# Nanobody design against a DUF4878 domain-containing protein

The target was a DUF4878 domain-containing protein from a Solirubrobacterales bacterium.

Target sequence: MFSSVDKAMADGDFAGACARFSSHQQATIVAGANRAGIKVTACAGALSTLIKRTGITRAQLAQTFGGGAAPKVQAVSVHGNQATVTYTTSTQGRKYTETDALVRESGQWKADRVVKRDPSG

Starting nanobody, numbered sequentially along the chain: QVQLQESGGGLVQAGGSLKLSCTASGLISSIRAMGWFRQIARKKREFVASISSDGSIINYLDSVKGRFIISRDDAKNTLYLQMNSLKPEDTAVYYCAADVGNSFFYPLDLYDYWGQGTQVTVSS

Predicted complex (target, then binder):
Amino acid sequence: MFSSVDKAMADGDFAGACARFSSHQQATIVAGANRAGIKVTACAGALSTLIKRTGITRAQLAQTFGGGAAPKVQAVSVHGNQATVTYTTSTQGRKYTETDALVRESGQWKADRVVKRDPSG
Amino acid sequence: QVQLQESGGGLVQAGGSLKLSCTASGLISSIRAMGWFRQIARKKREFVASISSDGSIINYLDSVKGRFIISRDDAKNTLYLQMNSLKPEDTAVYYCAADVGNSFFYPLDLYDYWGQGTQVTVSS
Repeated sequence: MFSSVDKAMADGDFAGACARFSSHQQATIVAGANRAGIKVTACAGALSTLIKRTGITRAQLAQTFGGGAAPKVQAVSVHGNQATVTYTTSTQGRKYTETDALVRESGQWKADRVVKRDPSG
Repeated sequence: QVQLQESGGGLVQAGGSLKLSCTASGLISSIRAMGWFRQIARKKREFVASISSDGSIINYLDSVKGRFIISRDDAKNTLYLQMNSLKPEDTAVYYCAADVGNSFFYPLDLYDYWGQGTQVTVSS
């Protein structure tokens, strides 16, 4: 679920965040780290290292991904093992609408990619 | 694929100015944000400045705020860093970086494309 990734990120639980991602998204994160010169093979290590490079503290990470209003689901579309979810949420006091693509892997829905994000007023 | 090329580094006296450029090529329509990072000798690479693709969100490292100005020229696909009032502690290799695509980590920018770097040396 979309909020589960944010909670894991806020807690610094990068293995938990990665567990919510599809295999495709995990591979995308690892590939990005490798392009940045980080020699890593697992999503959790990739994510941890990429975040450290931003200079963000654990407290700032918690504030960035925690404390927002609960997401409000606007639409869900399911077609076999693929789905999209559109919801409104906020980060750092700025509201936005996000559409995520999900895939079902081994009986569980996983976050695959962000399809779009639109600011909302 | 995104490719980044920095230029404009060099040697400058303390108090002087330099303007760095970074030209982006490849799949540039996917760039969500660009930024400048620097590597001071024997230290970790540190964030300097960033600008969102629409120019609406700009961030600076506190120690460069008021002295460095990040900007974009969309027609040339080029990112700039105007560095004024340079100090010896600004001596570093400066890297251009890009964050592409939509990310589950918004608003945090996880930069995954990097240039090769350009040396800036500020003499006392």

All structures and binding outcomes here were computed, and none was measured.

## 1. Asn102Met and Leu108Met

The predicted binding verdict on Asn102Met and Leu108Met in the binder was much worse. Both sat in CDR3, where Asn102 had touched target Val114 and Leu108 had rested on target Ile51 and Phe65. Flexible methionine may have fitted that greasy patch less well than branched leucine, but no reliable pose emerged to show it. The starting sequence remained the working design.

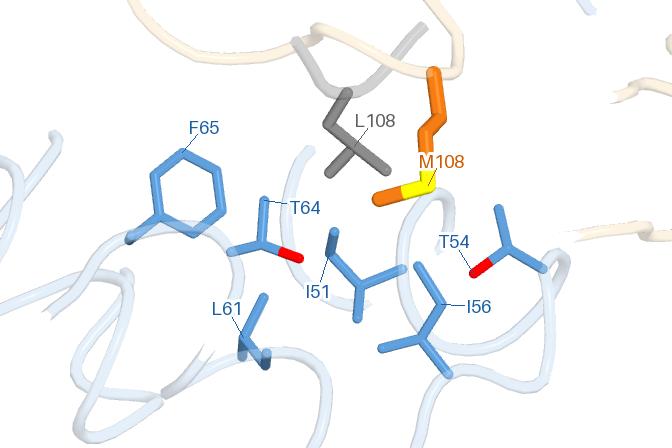
Leu108Met near target Ile51 and Phe65, with the old side chain gray, the new one orange and target residues blue. These views use one predicted model apiece and draw its polar contacts as dashes; a bond that most other predictions lack is treated as absent in the text.

## 2. Phe104His and Leu108His

Phe104His and Leu108His made the binder far less potent in the prediction. Phe104 had nestled among target Phe21, Gln25, Asp100 and Ala111 through Val114. The variant could not be placed with confidence, plausibly because polar histidines had replaced two hydrophobic anchors. Both edits were dropped.

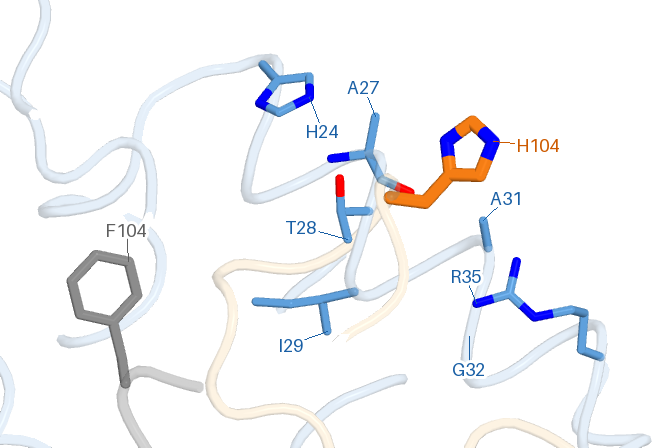
Phe104His, laid onto the earlier pose, near target Thr28, Ile29 and Gly32.

## 3. Asn102Phe and Asp109Thr

With Asn102Phe and Asp109Thr in CDR3, predicted affinity fell below the working design's. Asn102 had met target Val114, while Asp109 only grazed target Thr54. A rigid ring may have been awkward at 102, but the pose was too uncertain to tell. Neither edit was kept.

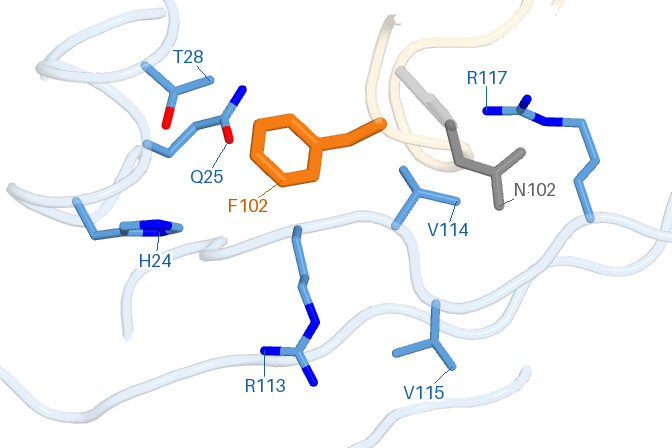
Asn102Phe, laid onto the earlier pose, near target Gln25, Val114 and Arg117.

## 4. Ser103Phe and Asp112Pro

For Ser103Phe and Asp112Pro, the computed verdict was a large loss. Binder Ser103 had made a backbone hydrogen bond with target Arg117, and binder Asp112 had lain against target Gly32. No dependable complex was found. Proline restricts the backbone and may have distorted CDR3, though the added ring could also have contributed. The working design stood.

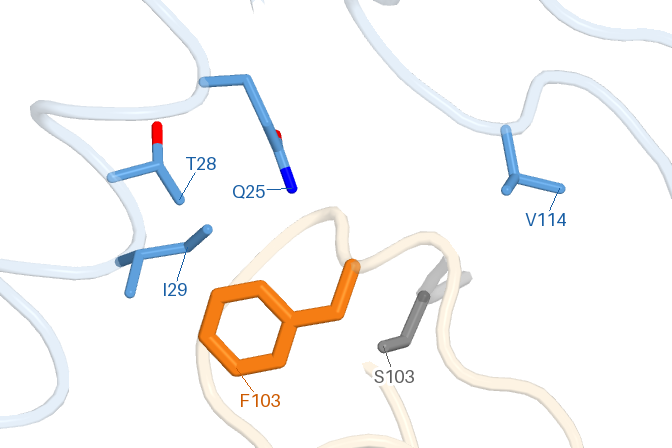
Ser103Phe near target Gln25, Thr28, Ile29 and Val114.

## 5. Ile57Glu and Leu110Trp

Ile57Glu and Leu110Trp left the binder far weaker in the model. Ile57, in CDR2, had no lasting target contact, whereas Leu110, in CDR3, lay against Leu50 and Ile51 on a target helix. Tryptophan may have been too large there, although the unresolved pose left this open. The pair was discarded.

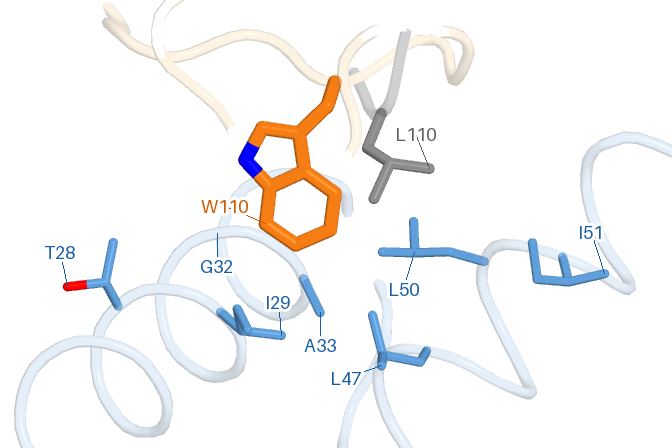
Leu110Trp near target Ile29, Leu47, Leu50 and Ile51.

## 6. Asp109His and Asp112Tyr

With Asp109His and Asp112Tyr, predicted affinity rose greatly. Binder Tyr112 kept the contact with target Gly32 and also reached Leu50. His109 merely brushed target Thr54 and Gly121, and binder Tyr106 gained a contact with Gly121 too.

Glycine leaves room on a helix for a flat ring, and leucine is a better neighbour for a ring than for a carboxylate. That suggested tyrosine mattered, although the edits were not tested apart. Both entered the working design.

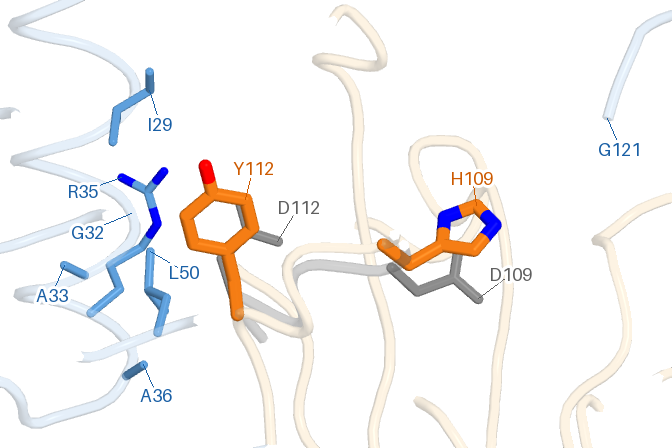
Asp112Tyr and Asp109His with target Gly32, Leu50 and Gly121.

## 7. Ile28Thr and Ser103Arg

Predicted binding held about steady after Ile28Thr and Ser103Arg. Position 28, in CDR1, made no persistent target contact in either form. Arg103 retained the backbone hydrogen bond with target Arg117 and added packing on Val114. Elsewhere, binder Arg45 gained a hydrogen bond to the backbone of target Arg53, while binder Tyr113 lost its packing on target Arg35. Position 103 apparently tolerated a long side chain, but neither edit was adopted.

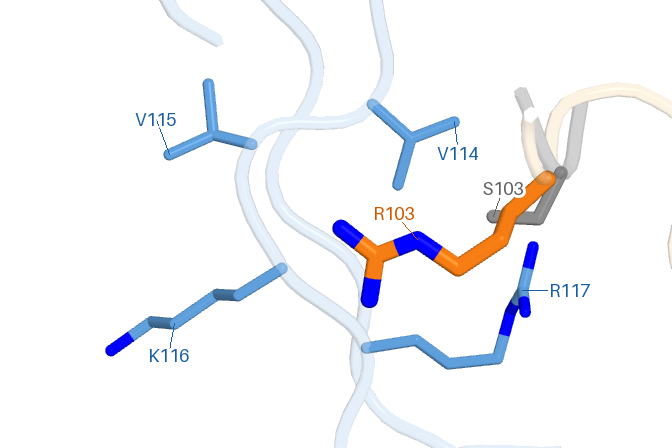
Ser103Arg beside target Val114 through Arg117.

## 8. Tyr106Pro and Tyr112Leu

Tyr106Pro and Tyr112Leu rendered the binder much less potent in the calculation. Tyr106 had spread across target Thr91, Tyr96, Arg117 and Gly121, and Tyr112 had covered target Gly32 and Leu50. Losing both broad rings probably removed useful packing, but the variant had no trustworthy pose. Both tyrosines stayed.

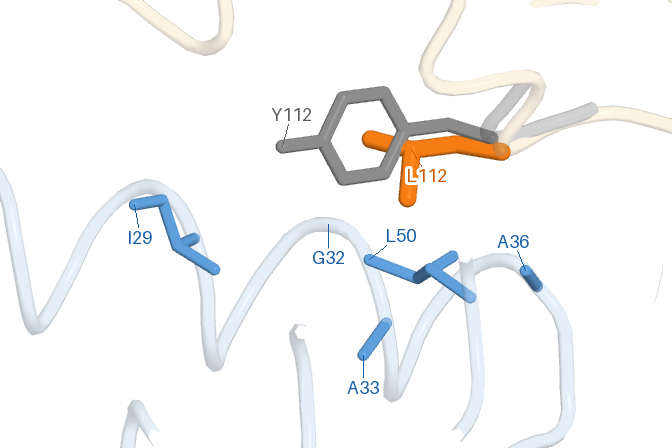
Tyr112Leu, laid onto the earlier pose, near target Gly32 and Leu50.

## 9. Phe104Val and Tyr113Leu

With Phe104Val and Tyr113Leu, computed affinity dropped sharply. Val104 still touched target Phe21, Ala111, Arg113 and Val114, but no longer reached Gln25, Asp100 or Asp112, suggesting an underfilled pocket. Binder Tyr113 had both packed against and hydrogen-bonded to target Arg35, whereas leucine, with no polar side-chain group, made no stable contact. The backbone bond between binder Ser103 and target Arg117 also vanished. The edits were set aside.

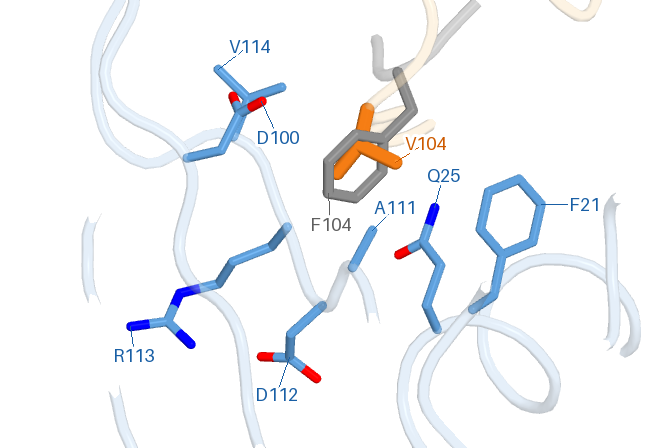
Phe104Val among target Phe21, Gln25, Asp100 and Ala111 through Val114.

## 10. Ser103Lys and Phe105Leu

The modelled verdict on Ser103Lys and Phe105Leu was far worse binding. Lys103 behaved like the earlier arginine, keeping the backbone bond with target Arg117 and touching Val114. Phe105 had sat among target Met9, Phe21, Ile29 and Leu47, but leucine reached only Met9 and Phe21. Since arginine had been tolerated at 103, poorer filling of this hydrophobic pocket seemed the likelier cause. Neither edit was retained.

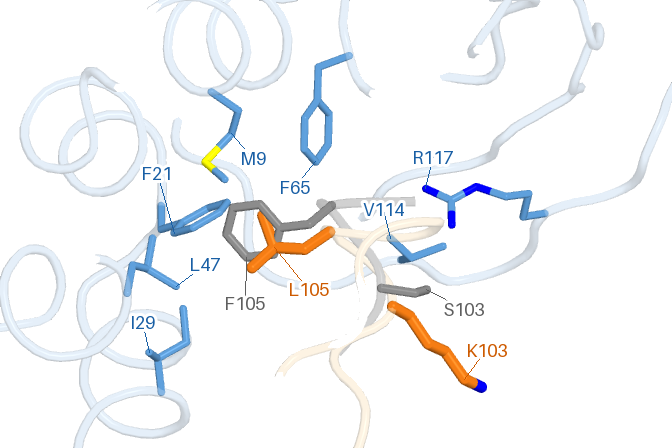
Phe105Leu and Ser103Lys with target Met9, Phe21, Ile29, Leu47 and Arg117.

## 11. Phe105Leu and Tyr112Leu

Phe105Leu and Tyr112Leu together made the binder far less potent by prediction. They removed the rings from the target's Phe21 pocket and its Gly32–Leu50 surface, and no convincing pose remained. As with the earlier leucines at these positions, hydrophobicity alone appeared insufficient. The working design was unchanged.

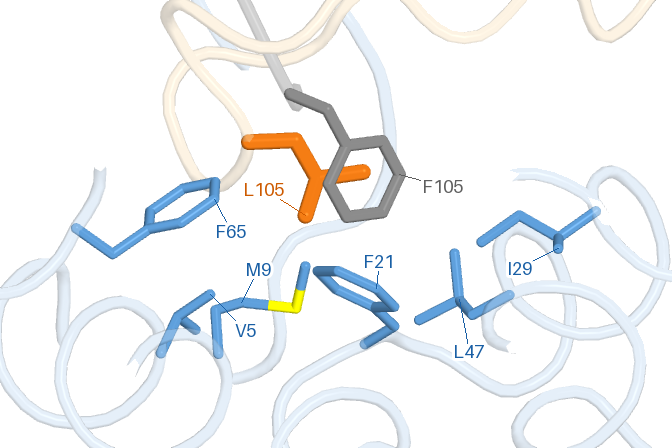
Phe105Leu among target Met9, Phe21, Ile29 and Leu47.

## 12. Tyr112Glu and Tyr113Arg

With Tyr112Glu and Tyr113Arg, expected affinity was greatly lowered. The binder shifted, and Glu112 gave up target Gly32 and Leu50 for a glancing contact with Arg35. Binder Arg113 lost the tyrosine's hold on Arg35, perhaps through charge repulsion. Charged side chains seemed poor substitutes for the rings, and both were rejected.

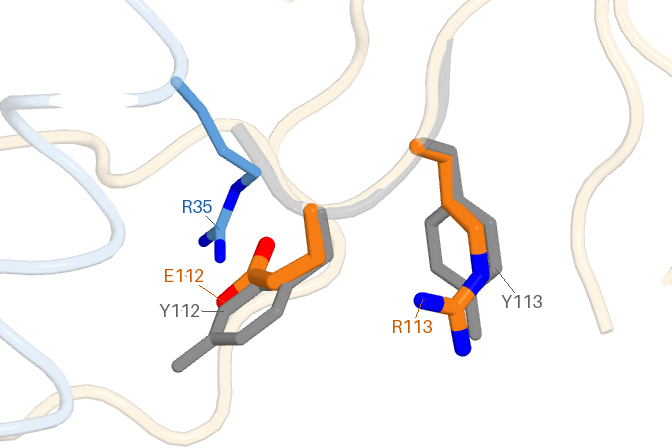
Tyr112Glu and Tyr113Arg near target Arg35, with the old binder laid onto the new pose.

## 13. Asn102Ile and Tyr112Trp

Predicted binding improved with Asn102Ile and Tyr112Trp. Asn102 had no consistent contact in the working design, but isoleucine settled against target Val114 and Arg117. Trp112 kept target Gly32 and Leu50 and extended to Ile29. The added nonpolar packing plausibly outweighed the contact that binder Leu108 lost with target Ile51, though neither edit could be credited alone. Both joined the working design.

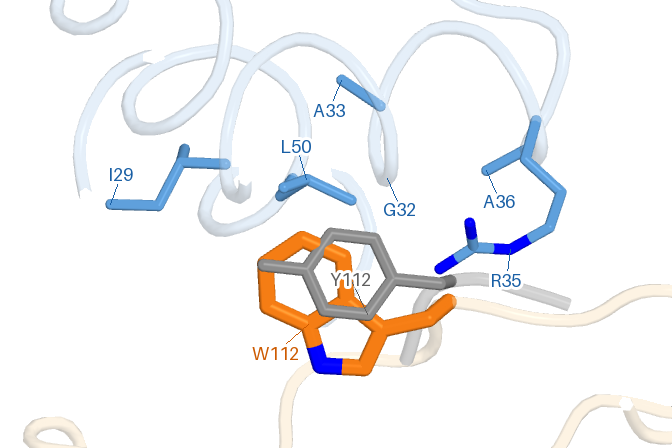
Tyr112Trp beside target Ile29, Gly32 and Leu50.

## 14. Ser103Thr and Phe105Tyr

Ser103Thr and Phe105Tyr left the binder much less potent in the model. The pose moved, and Thr103 touched target Ile29 instead of bonding with Arg117. Tyr105 kept target Met9 and Phe21 but exchanged Ile29 and Leu47 for Phe65, while binder Ile102 left target Val114 and Arg117. A hydroxyl may have been unwelcome in the oily pocket, or threonine's branching may have strained the loop. Neither edit was carried forward.

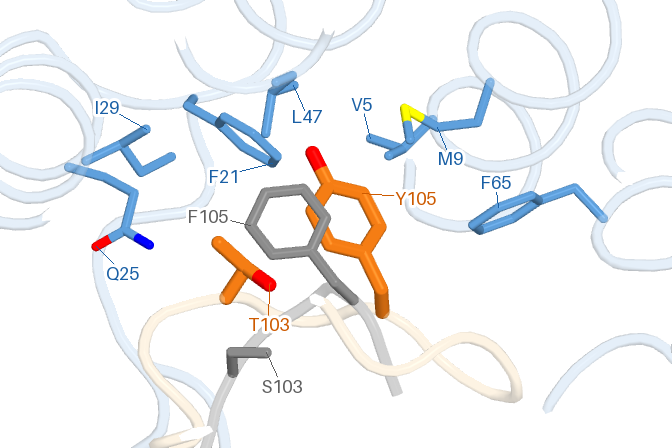
Phe105Tyr and Ser103Thr with target Met9, Phe21, Ile29 and Phe65.

## 15. Pro107Phe and Leu108Ile

With Pro107Phe and Leu108Ile, predicted affinity fell steeply. Pro107 had rested on target Thr64 and Thr91, and Leu108 on target Phe65. Proline may have held CDR3 in shape, but without a credible pose the cause remained uncertain. Both edits were dropped.

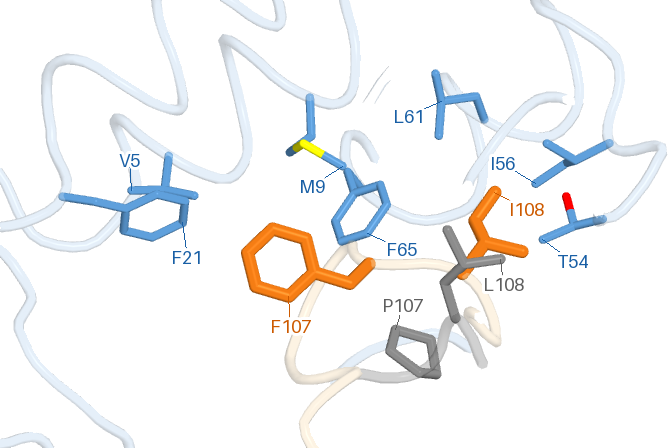
Pro107Phe and Leu108Ile, laid onto the earlier pose, near target Leu61 and Phe65.

## Final design

The best design came from step 13 and carried Asn102Ile, Asp109His and Asp112Trp relative to the start. It was predicted to bind far better, with a confidently modelled interface.

Final sequence: QVQLQESGGGLVQAGGSLKLSCTASGLISSIRAMGWFRQIARKKREFVASISSDGSIINYLDSVKGRFIISRDDAKNTLYLQMNSLKPEDTAVYYCAADVGISFFYPLHLYWYWGQGTQVTVSS

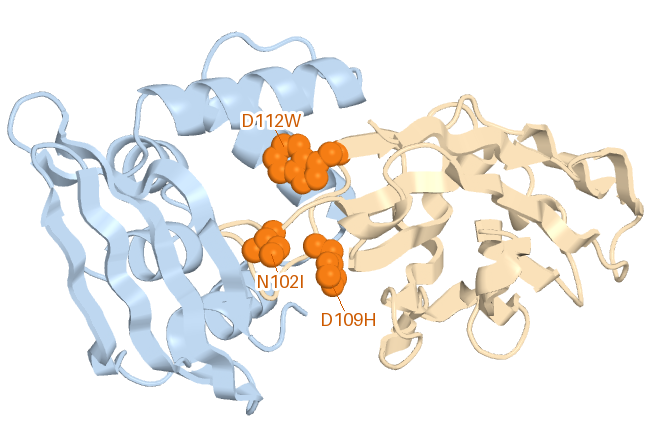
The final complex, with the target pale blue, the binder pale orange and side chains that differ from the start as orange spheres.

## What the target wanted

The predictions favored a largely hydrophobic, aromatic CDR3, although paired edits made each preference an inference. Phenylalanines at binder positions 104 and 105 filled the pockets around target Phe21. Tyr106 covered target Tyr96 and Arg117, Pro107 met Thr64 and Thr91, and leucines at 108 and 110 lay on Phe65 and on Leu50 and Ile51, respectively. Binder Tyr113 supplied packing and a hydrogen bond to target Arg35.

Both predicted gains included a larger ring at binder position 112, over target Gly32 and Leu50. One came with histidine at 109 and the other with isoleucine at 102. Position 103 accepted serine or arginine, each preserving the backbone bond with target Arg117.

The predictions argued against shrinking the aromatic anchors, placing polar groups at 104, 105 or 108, putting charge at 112 or 113, enlarging Leu110, and adding or removing prolines in CDR3.